How can a small protein grip a surface where exposed aromatic rings and aliphatic side chains lie among amides and charged groups? It has to cover the greasy parts without stranding polar atoms away from water. That is the problem posed by this site on a CENP-V/GFA domain-containing protein from Alphaproteobacteria.

Target sequence: MLHKTRPLTQHSTWWSAFMASRNGHCLCGKISFTFTGQPVRSTICHCSNCRNRTGSLFSAHIWFAADQLSTDWQDCAQYSFETPAGRMMTNYFCRDCGTNLFFRTPIADPLIAVCAGTLDDANDWLSPGKELFCRNRPDFLSIDGTDPFDTQPF

Starting design, a helical minibinder of 76 residues: GVKKEEVEVVADFFQSSAEQGTYDEKGYREIDQRLSEEHILKVMRFLQANEEKLKKGDSKFLGSLSKEDALKILSN

Here is the predicted structure of the unmutated complex.
């Protein structure tokens, strides 16, 4: 079975436009998910934890309230660890293909972050949002339209 | 604590959404940028509590909300 595609329709009413769904899946398609409603915050982060977690030069992730997410948690593997700052983080990924999907940390409760690259439609990344730890950004890289910080708001 | 700026941003969003008769995406981006995550969730919870009206396209009540109402929503 091919992966699911996002519904094509934009909702015609105030409520349906506000509560639009965003769908995504892991590389192999075993895990699919839906977020319903608006994100809380979009983030690009250049910190070393985000680089190691993703294997990329930065993390692009979107914070939602956890109750906006619908997915089958049975198929997610997880890895919990303590950051150098003493904060616990839990990363969720597909046990079969390794795709990083979500992460949580108690300091951000009740929020959950989705790895933006796992969304079916790249345009579901509505705005780059805040750009954290810009002092760690490689010299060749710039991302337009962000709200940049040398480190972080906290 | 609720900042005065946050109250104003929320009140402006309610007013503009009522005037447009549709979701004001530009105004919501101001909320996203200027409110704390906790306060954004309170705004979302308030809108969800009014789902029946908003589903019917009845958003004019948002325009009647004062800055004091916005403060109550953010303080709840």
């Amino acid at each position: 079975m091919l992966h699911k595609t996002r519904p094509l329709t934009q909702h015609s009413t105030w409520w349906s436009a506000f509560m639009a769904s965003r769908n995504g899946h892991c590389l192999c398609g075993k895990i699919s998910f839906t977020f319903t409603g608006q994100p809380v915050r979009s983030t690009i982060c250049h910190c070393s934890n985000c680089r190691n977690r993703t294997g990329s030069l930065f993390s692009a992730h979107i914070w939602f309230a956890a109750d906006q997410l619908s997915t089958d948690w049975q198929d997610c593997a997880q890895y919990s660890f303590e950051t150098p700052a003493g904060r616990m983080m839990t990363n969720y990924f597909c046990r079969d293909c390794g795709t990083n999907l979500f992460f949580r940390t108690p300091i951000a409760d009740p929020l959950i972050a989705v790895c933006a690259g796992t969304l079916d439609d790249a345009n579901d990344w509505l705005s780059p949002g805040k750009e954290l730890f810009c002092r760690n950004r490689p010299d060749f890289l710039s991302i337009d339209g962000t709200d940049p910080f040398d480190t972080q708001p906290f | 604590g609720v900042k005065k700026e946050e109250v104003e941003v929320v009140a402006d969003f309610f007013q503009s959404s009522a005037e447009q008769g549709t979701y004001d995406e530009k105004g919501y981006r101001e909320i996203d940028q200027r409110l704390s995550e906790e306060h954004i969730l309170k705004v979302m919870r308030f809108l969800q509590a009014n789902e029946e009206k908003l589903k019917k396209g009845d958003s004019k009540f948002l325009g009647s909300l004062s800055k004091e109402d916005a403060l109550k929503i953010l303080s709840n």

All structures here are predicted, and every verdict on binding is computed from them, not measured. Each step mutates the baseline, the best design so far, and mutations always refer to the binder.

## Step 1: Q48E

Problem: Binder Q48, in helix 3, only grazes target W15. What happens when Q48E turns its amide into an acid?

Solution: Predicted affinity falls, and the variant cannot be placed reliably on the target. A neutral amide may suit the edge of this aromatic patch better than a charge does.

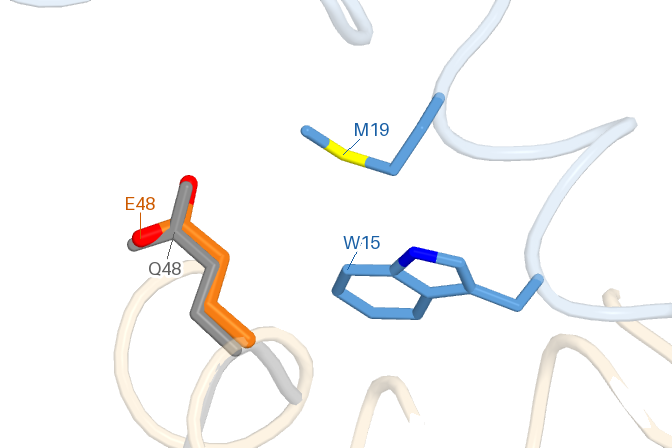
Q48E overlaid on the baseline pose near target W15 and M19, with the old side chain gray, the new one orange and target residues blue. Dashes in these pictures mark polar contacts in a single prediction; some don't hold up in repeat predictions, and the text doesn't count them.

## Step 2: Y23F

Problem: Binder loop residue Y23 lies against target W14, A17, F18 and Q38, and hydrogen-bonds to Q38. How does Y23F, which removes the hydroxyl, fare?

Solution: It comes out far ahead in the prediction and becomes the baseline. F23 keeps the same neighbors without the hydrogen bond. In this largely nonpolar spot, stripping water from the hydroxyl probably costs more than the bond repays.

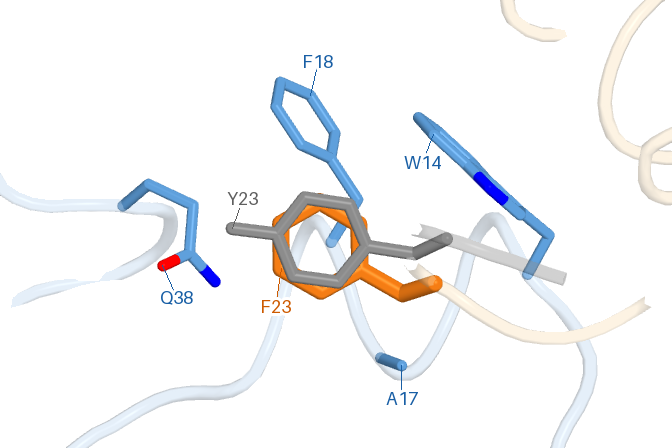
Y23F among target W14, A17, F18 and Q38.

## Step 3: F23L

Problem: The binder's F23 ring now nestles among target W14, A17, F18 and Q38. What follows from F23L, which is nonpolar but not aromatic?

Solution: Computed binding goes down sharply, with no dependable pose. Hydrophobicity alone seems insufficient here, perhaps because leucine lacks a broad, flat face to offer the target's rings.

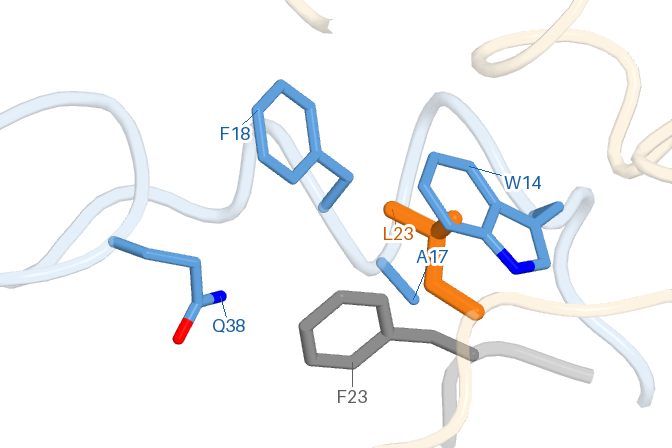
F23L overlaid on the baseline pose, with target W14, A17, F18 and Q38.

## Step 4: T22A and M44I

Problem: Binder loop residue T22 brushes target W14, while M44 in helix 3 rests on target V40. What do T22A and M44I do together?

Solution: The pair is predicted to destabilize the complex greatly, and its geometry becomes uncertain. Alanine might loosen the loop, or branched isoleucine might fit poorly where flexible methionine sits, but the effects cannot be separated.

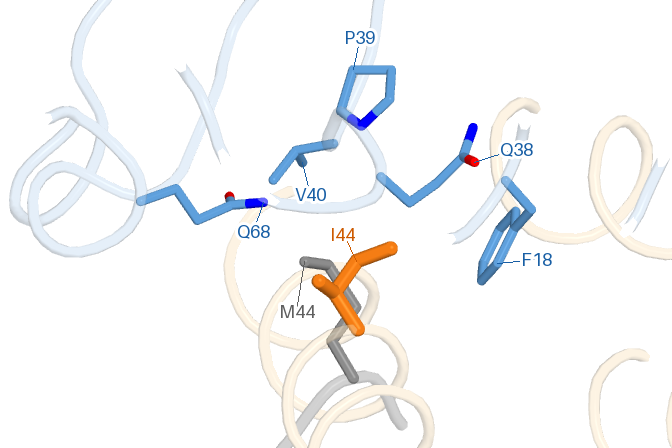
M44I with target F18, Q38, P39, V40 and Q68.

## Step 5: E51D

Problem: E51, in binder helix 3, leans on target W15. E51D keeps the charge and removes a methylene group. Does that matter?

Solution: Predicted affinity falls steeply. D51 still touches W15, so the contacts leave the result unexplained. Aspartate's shorter reach and weaker preference for helices are possible causes.

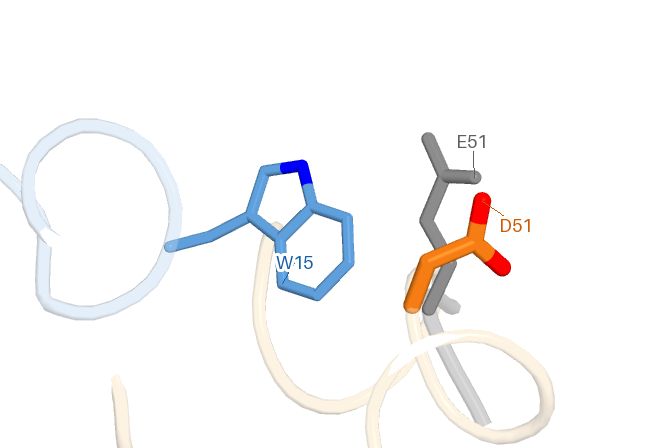
E51D beside target W15.

## Step 6: Y28N

Problem: Y28, in binder helix 2, covers target F18 and Q38. How does Y28N, with its small amide, compare?

Solution: This variant comes out far behind in the prediction and has no trustworthy placement. Asparagine is probably too small and polar to replace the ring against target F18.

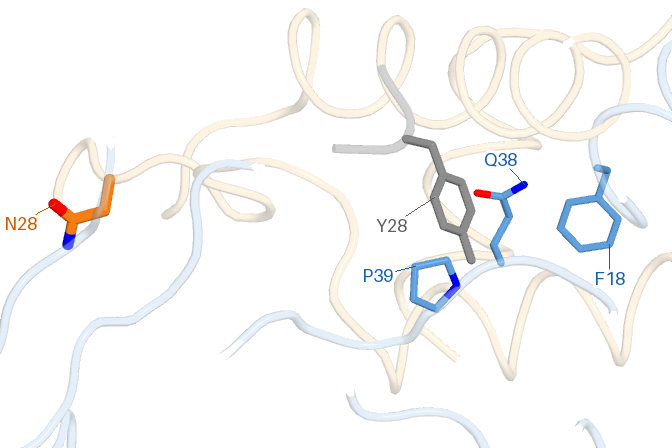
Y28N overlaid on the baseline pose, with target F18, Q38 and P39.

## Step 7: F13L and T22S

Problem: F13, in binder helix 1, presses against target W14, which binder T22 skims from the loop. What is the effect of F13L with T22S?

Solution: Computed binding goes down. L13 has no lasting contact with the target, whereas S22 still skims W14. That suggests the lost ring is responsible, although neither mutation is tested alone.

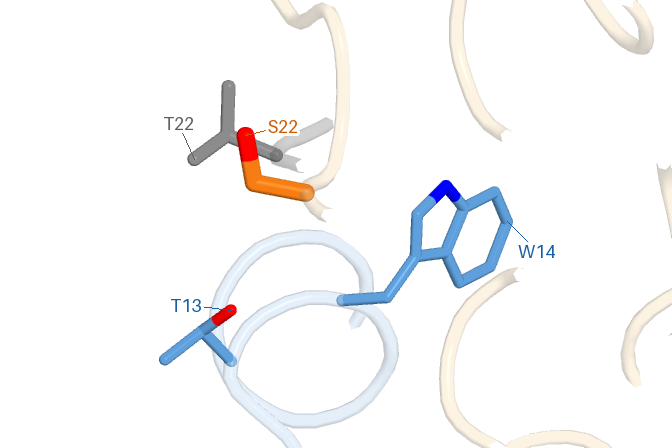
T22S near target T13 and W14.

## Step 8: Q48A

Problem: In the current baseline, binder Q48 lightly touches target W15 and F18. What if Q48A trims it to a methyl group?

Solution: Predicted affinity falls. A48 grazes only W15. Binder L54 gains a backbone-to-backbone hydrogen bond with W15, but binder R45 loses its salt bridge to target D67. Since glutamate also ranks lower, glutamine's length and neutrality may both help seat this helix.

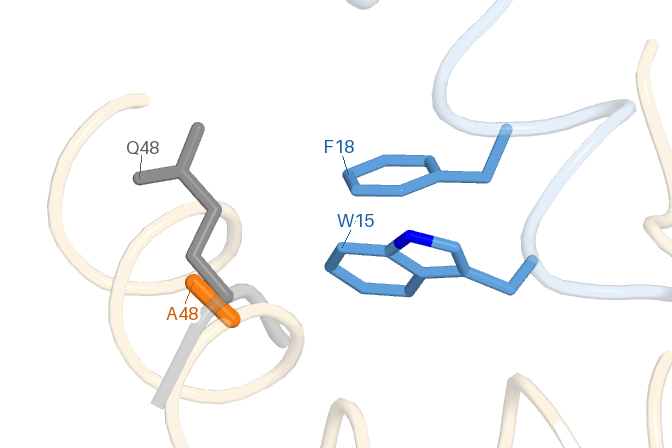
Q48A beside target W15 and F18.

## Step 9: I40R

Problem: Binder I40, in helix 3, sits against V40 on a target strand. How does the long, charged side chain of I40R fare?

Solution: It is predicted to destabilize the complex severely, and no reliable pose emerges. Arginine would put a positive charge against nonpolar valine and near target R41, both plausibly unfavorable.

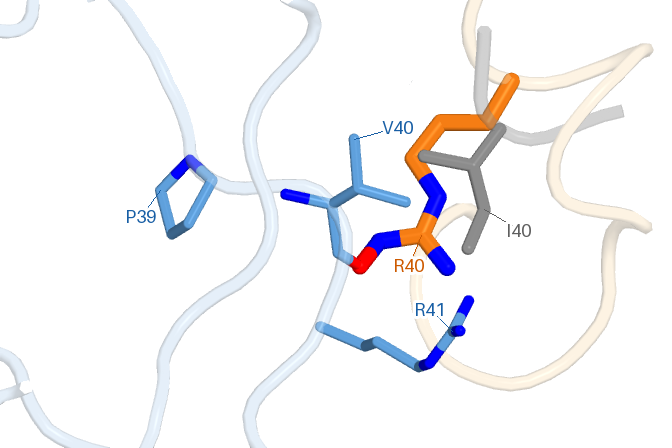
I40R with target P39, V40 and R41.

## Step 10: L41I

Problem: L41, in binder helix 3, meets target V40, P110 and L111. L41I moves the side chain's branch toward the backbone. What changes?

Solution: The isomer comes out behind in the prediction. I41 keeps P110 and L111 but loses V40, and a backbone hydrogen bond between binder D32 and target R41 disappears. With size unchanged, shape is the likely cause.

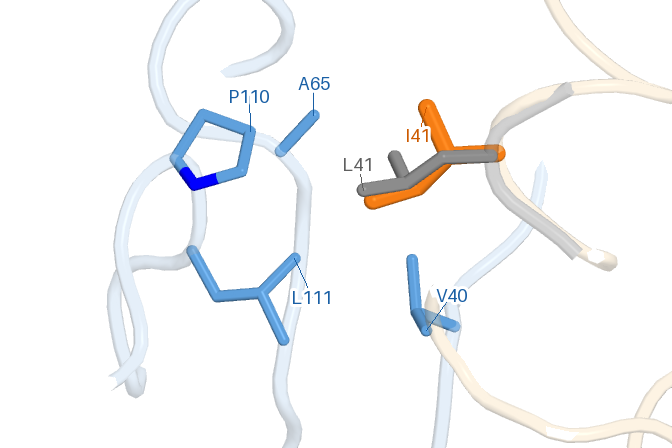
L41I with target V40, A65, P110 and L111.

## Step 11: R29I and K55L

Problem: R29 in binder helix 2 just reaches target Q38 and P39, and K55 in helix 3 lies along target W15. What happens when R29I and K55L make both nonpolar?

Solution: Computed binding goes down a long way, leaving the pose in doubt. Either mutation could be responsible. Long charged side chains can pack through their carbon stems while their tips stay in water, which these replacements cannot mimic.

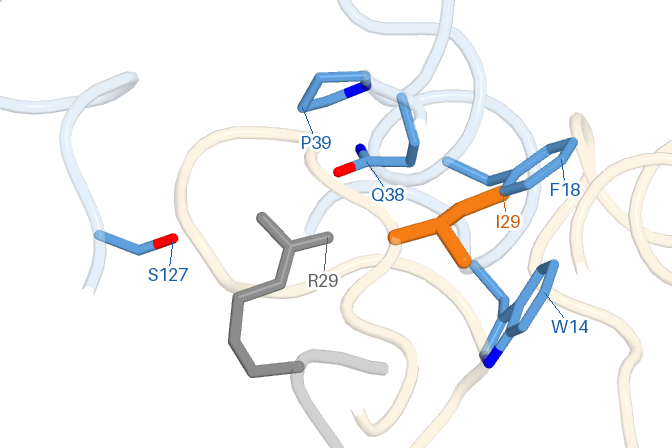
R29I overlaid on the baseline pose, with target W14, F18, Q38, P39 and S127.

## Step 12: E37D and D58P

Problem: E37, in binder helix 3, contacts target V40, R41 and L111 and forms a salt bridge with R41. D58, in binder helix 4, has no consistent target partner. How do E37D and D58P fare together?

Solution: Predicted affinity rises strongly, and both mutations enter the baseline. D37 keeps the same partners and salt bridge, while P58 now rests on target W14. Binder M44 gains contact with target Q68, though binder S59 leaves W14 and binder D32 loses its backbone hydrogen bond with target R41. Proline's nonpolar ring against tryptophan is a plausible benefit, but the credit belongs to the pair.

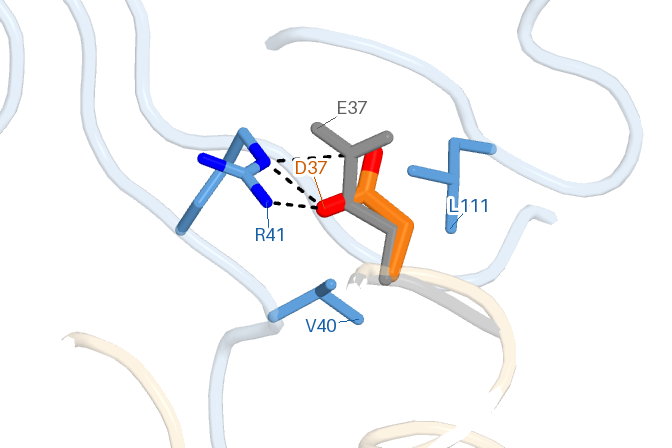
E37D with target V40, R41 and L111.

## Step 13: F23V

Problem: Binder F23 still sits among target W14, A17, F18 and Q38. What does the compact side chain of F23V do in this baseline?

Solution: The prediction puts it far behind, without a credible pose. As with leucine, the likely trouble is that a smaller aliphatic group cannot fill a space suited to a ring.

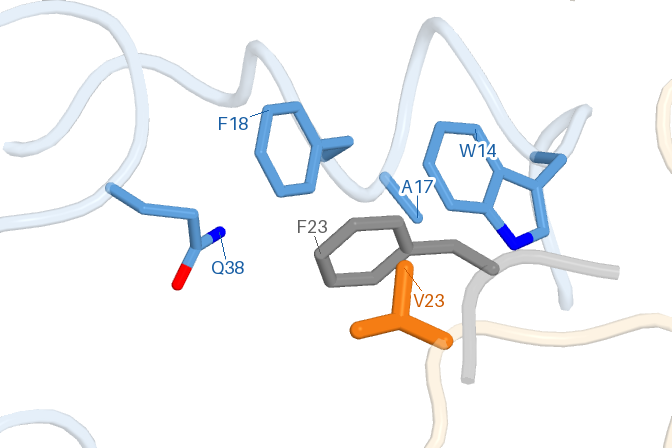
F23V among target W14, A17, F18 and Q38.

## Step 14: I40V and E51L

Problem: In binder helix 3, I40 contacts target V40 and E51 contacts target W15. What results from shortening one with I40V and making the other nonpolar with E51L?

Solution: Computed binding goes down markedly. Both new residues keep those partners, while binder Q48 loses target F18. Such modest contact changes hardly explain so large a drop, and neither mutation can be singled out.

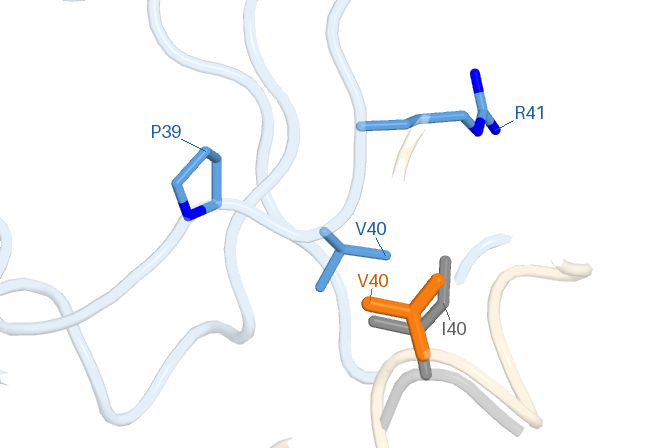
Binder mutation I40V with target P39, V40 and R41.

## Step 15: G57D

Problem: Binder loop residue G57 makes no persistent contact with the target. What does G57D do by adding an acidic side chain?

Solution: Predicted affinity stays about level, so the baseline keeps glycine. D57 also finds no target partner, which probably explains why it is tolerated.

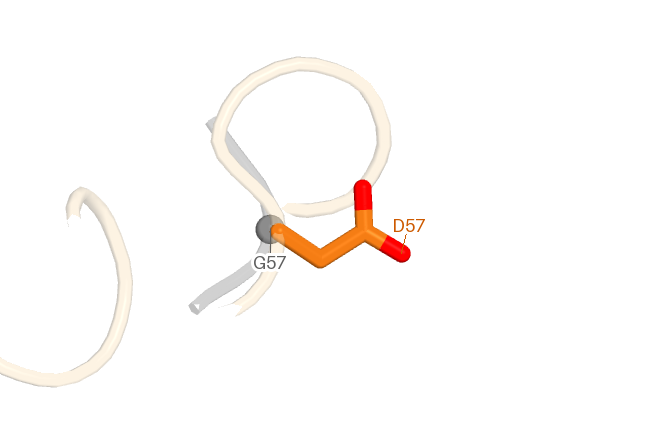
G57D, with no target residue close enough to draw.

## Step 16: Y28N and I40M

Problem: Binder Y28 lies over target F18 and Q38, and binder I40 meets target V40. How does Y28N fare alongside I40M?

Solution: The combination is predicted to destabilize the complex. M40 still reaches target V40, but N28 loses steady contact. Binder F13 and M44 part from target W14 and Q68, respectively, and binder R29 loses its hydrogen bond to target Q38. Step 6 points to the missing ring. The drop is milder here, but the baseline differs too, so methionine cannot be credited.

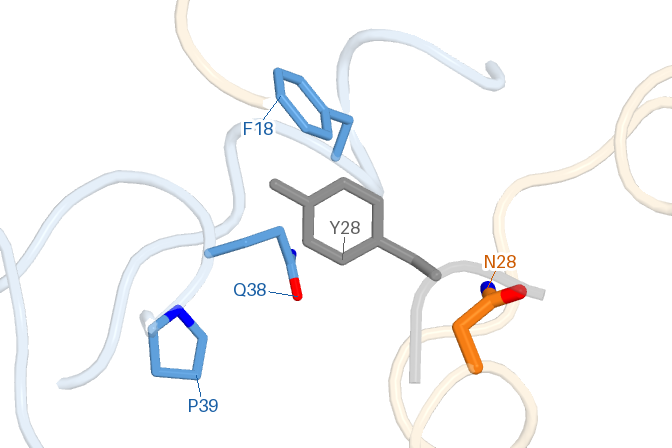
Y28N with target F18, Q38 and P39.

## Step 17: D32Q

Problem: D32, in binder helix 2, makes glancing contact with target P39 and V40. What comes of D32Q, which is longer and neutral?

Solution: Computed binding goes up, making this the baseline. Q32 hydrogen-bonds to the backbone of target P39 and lies against target L126. Binder R29 trades its hydrogen bond with target Q38 for one with the backbone of target S127, and binder Q33 reaches target P128. Unlike a carboxylate, an amide can donate a hydrogen bond to a backbone carbonyl, which likely helps.

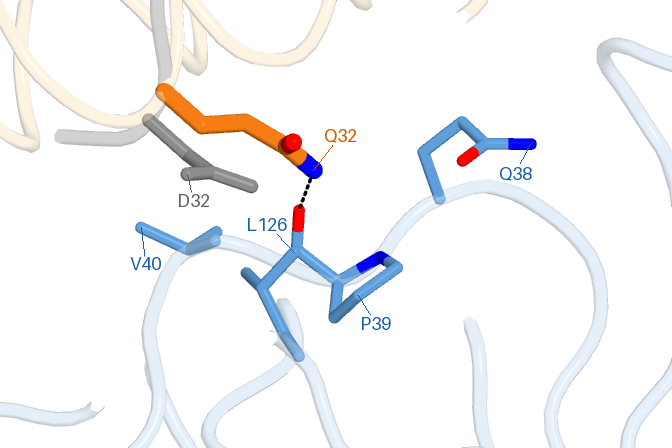
D32Q with target Q38, P39, V40 and L126.

## Step 18: L62Y

Problem: L62, in binder helix 4, touches target W14. What happens when L62Y puts an aromatic ring there?

Solution: Predicted affinity falls heavily. Y62 holds no steady target contact. Binder F13 loses its contact with target W14, binder S17 its hydrogen bond to W14, and binder F23 its contact with target A17. A new hydrogen bond between binder E51 and target W15 does not compensate. Tyrosine may be too bulky for the cluster around W14.

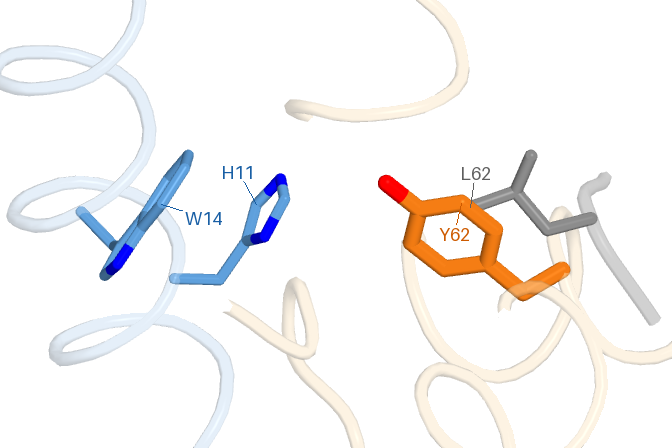
L62Y near target H11 and W14.

## What the predictions favor

The best design comes from step 17. It carries Y23F, D32Q, E37D and D58P, and comes out far ahead of the start in the prediction, with a confidently modelled interface.

Final sequence: GVKKEEVEVVADFFQSSAEQGTFDEKGYREIQQRLSDEHILKVMRFLQANEEKLKKGPSKFLGSLSKEDALKILSN

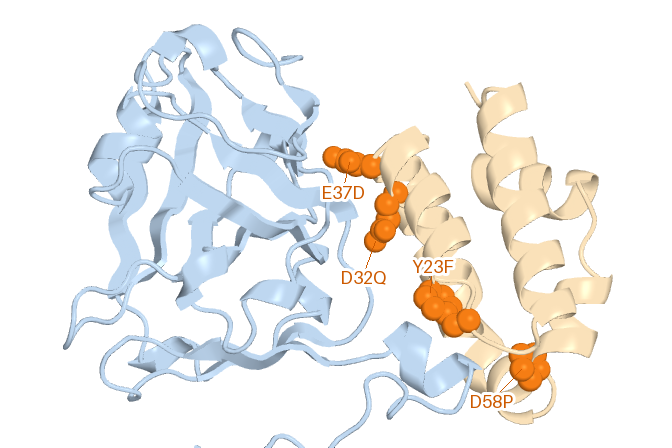
The final complex, with the target pale blue, the binder pale orange and side chains that differ from the start as orange spheres.

The predictions favor a close fit around the target's aromatic W14, W15 and F18. Binder F13, S17, F23, L47, L54, P58 and L62 surround W14, while binder E51, L54 and K55 line W15. Binder position 23 does best with phenylalanine, and positions 28 and 48, which also meet target F18, with tyrosine and glutamine.

Along the target's strands and loops, the favored binder has nonpolar I40 and L41, an acid at position 37 facing target R41, and an amide at position 32 for the backbone of target P39. Binder R45 adds a salt bridge to target D67.

The predictions argue against removing the binder's rings at 23 or 28, introducing arginine at 40 or glutamate at 48, and enlarging L62 to tyrosine. Even conservative swaps such as E51D and L41I lower predicted affinity, so side-chain length and shape deserve as much care as chemical class.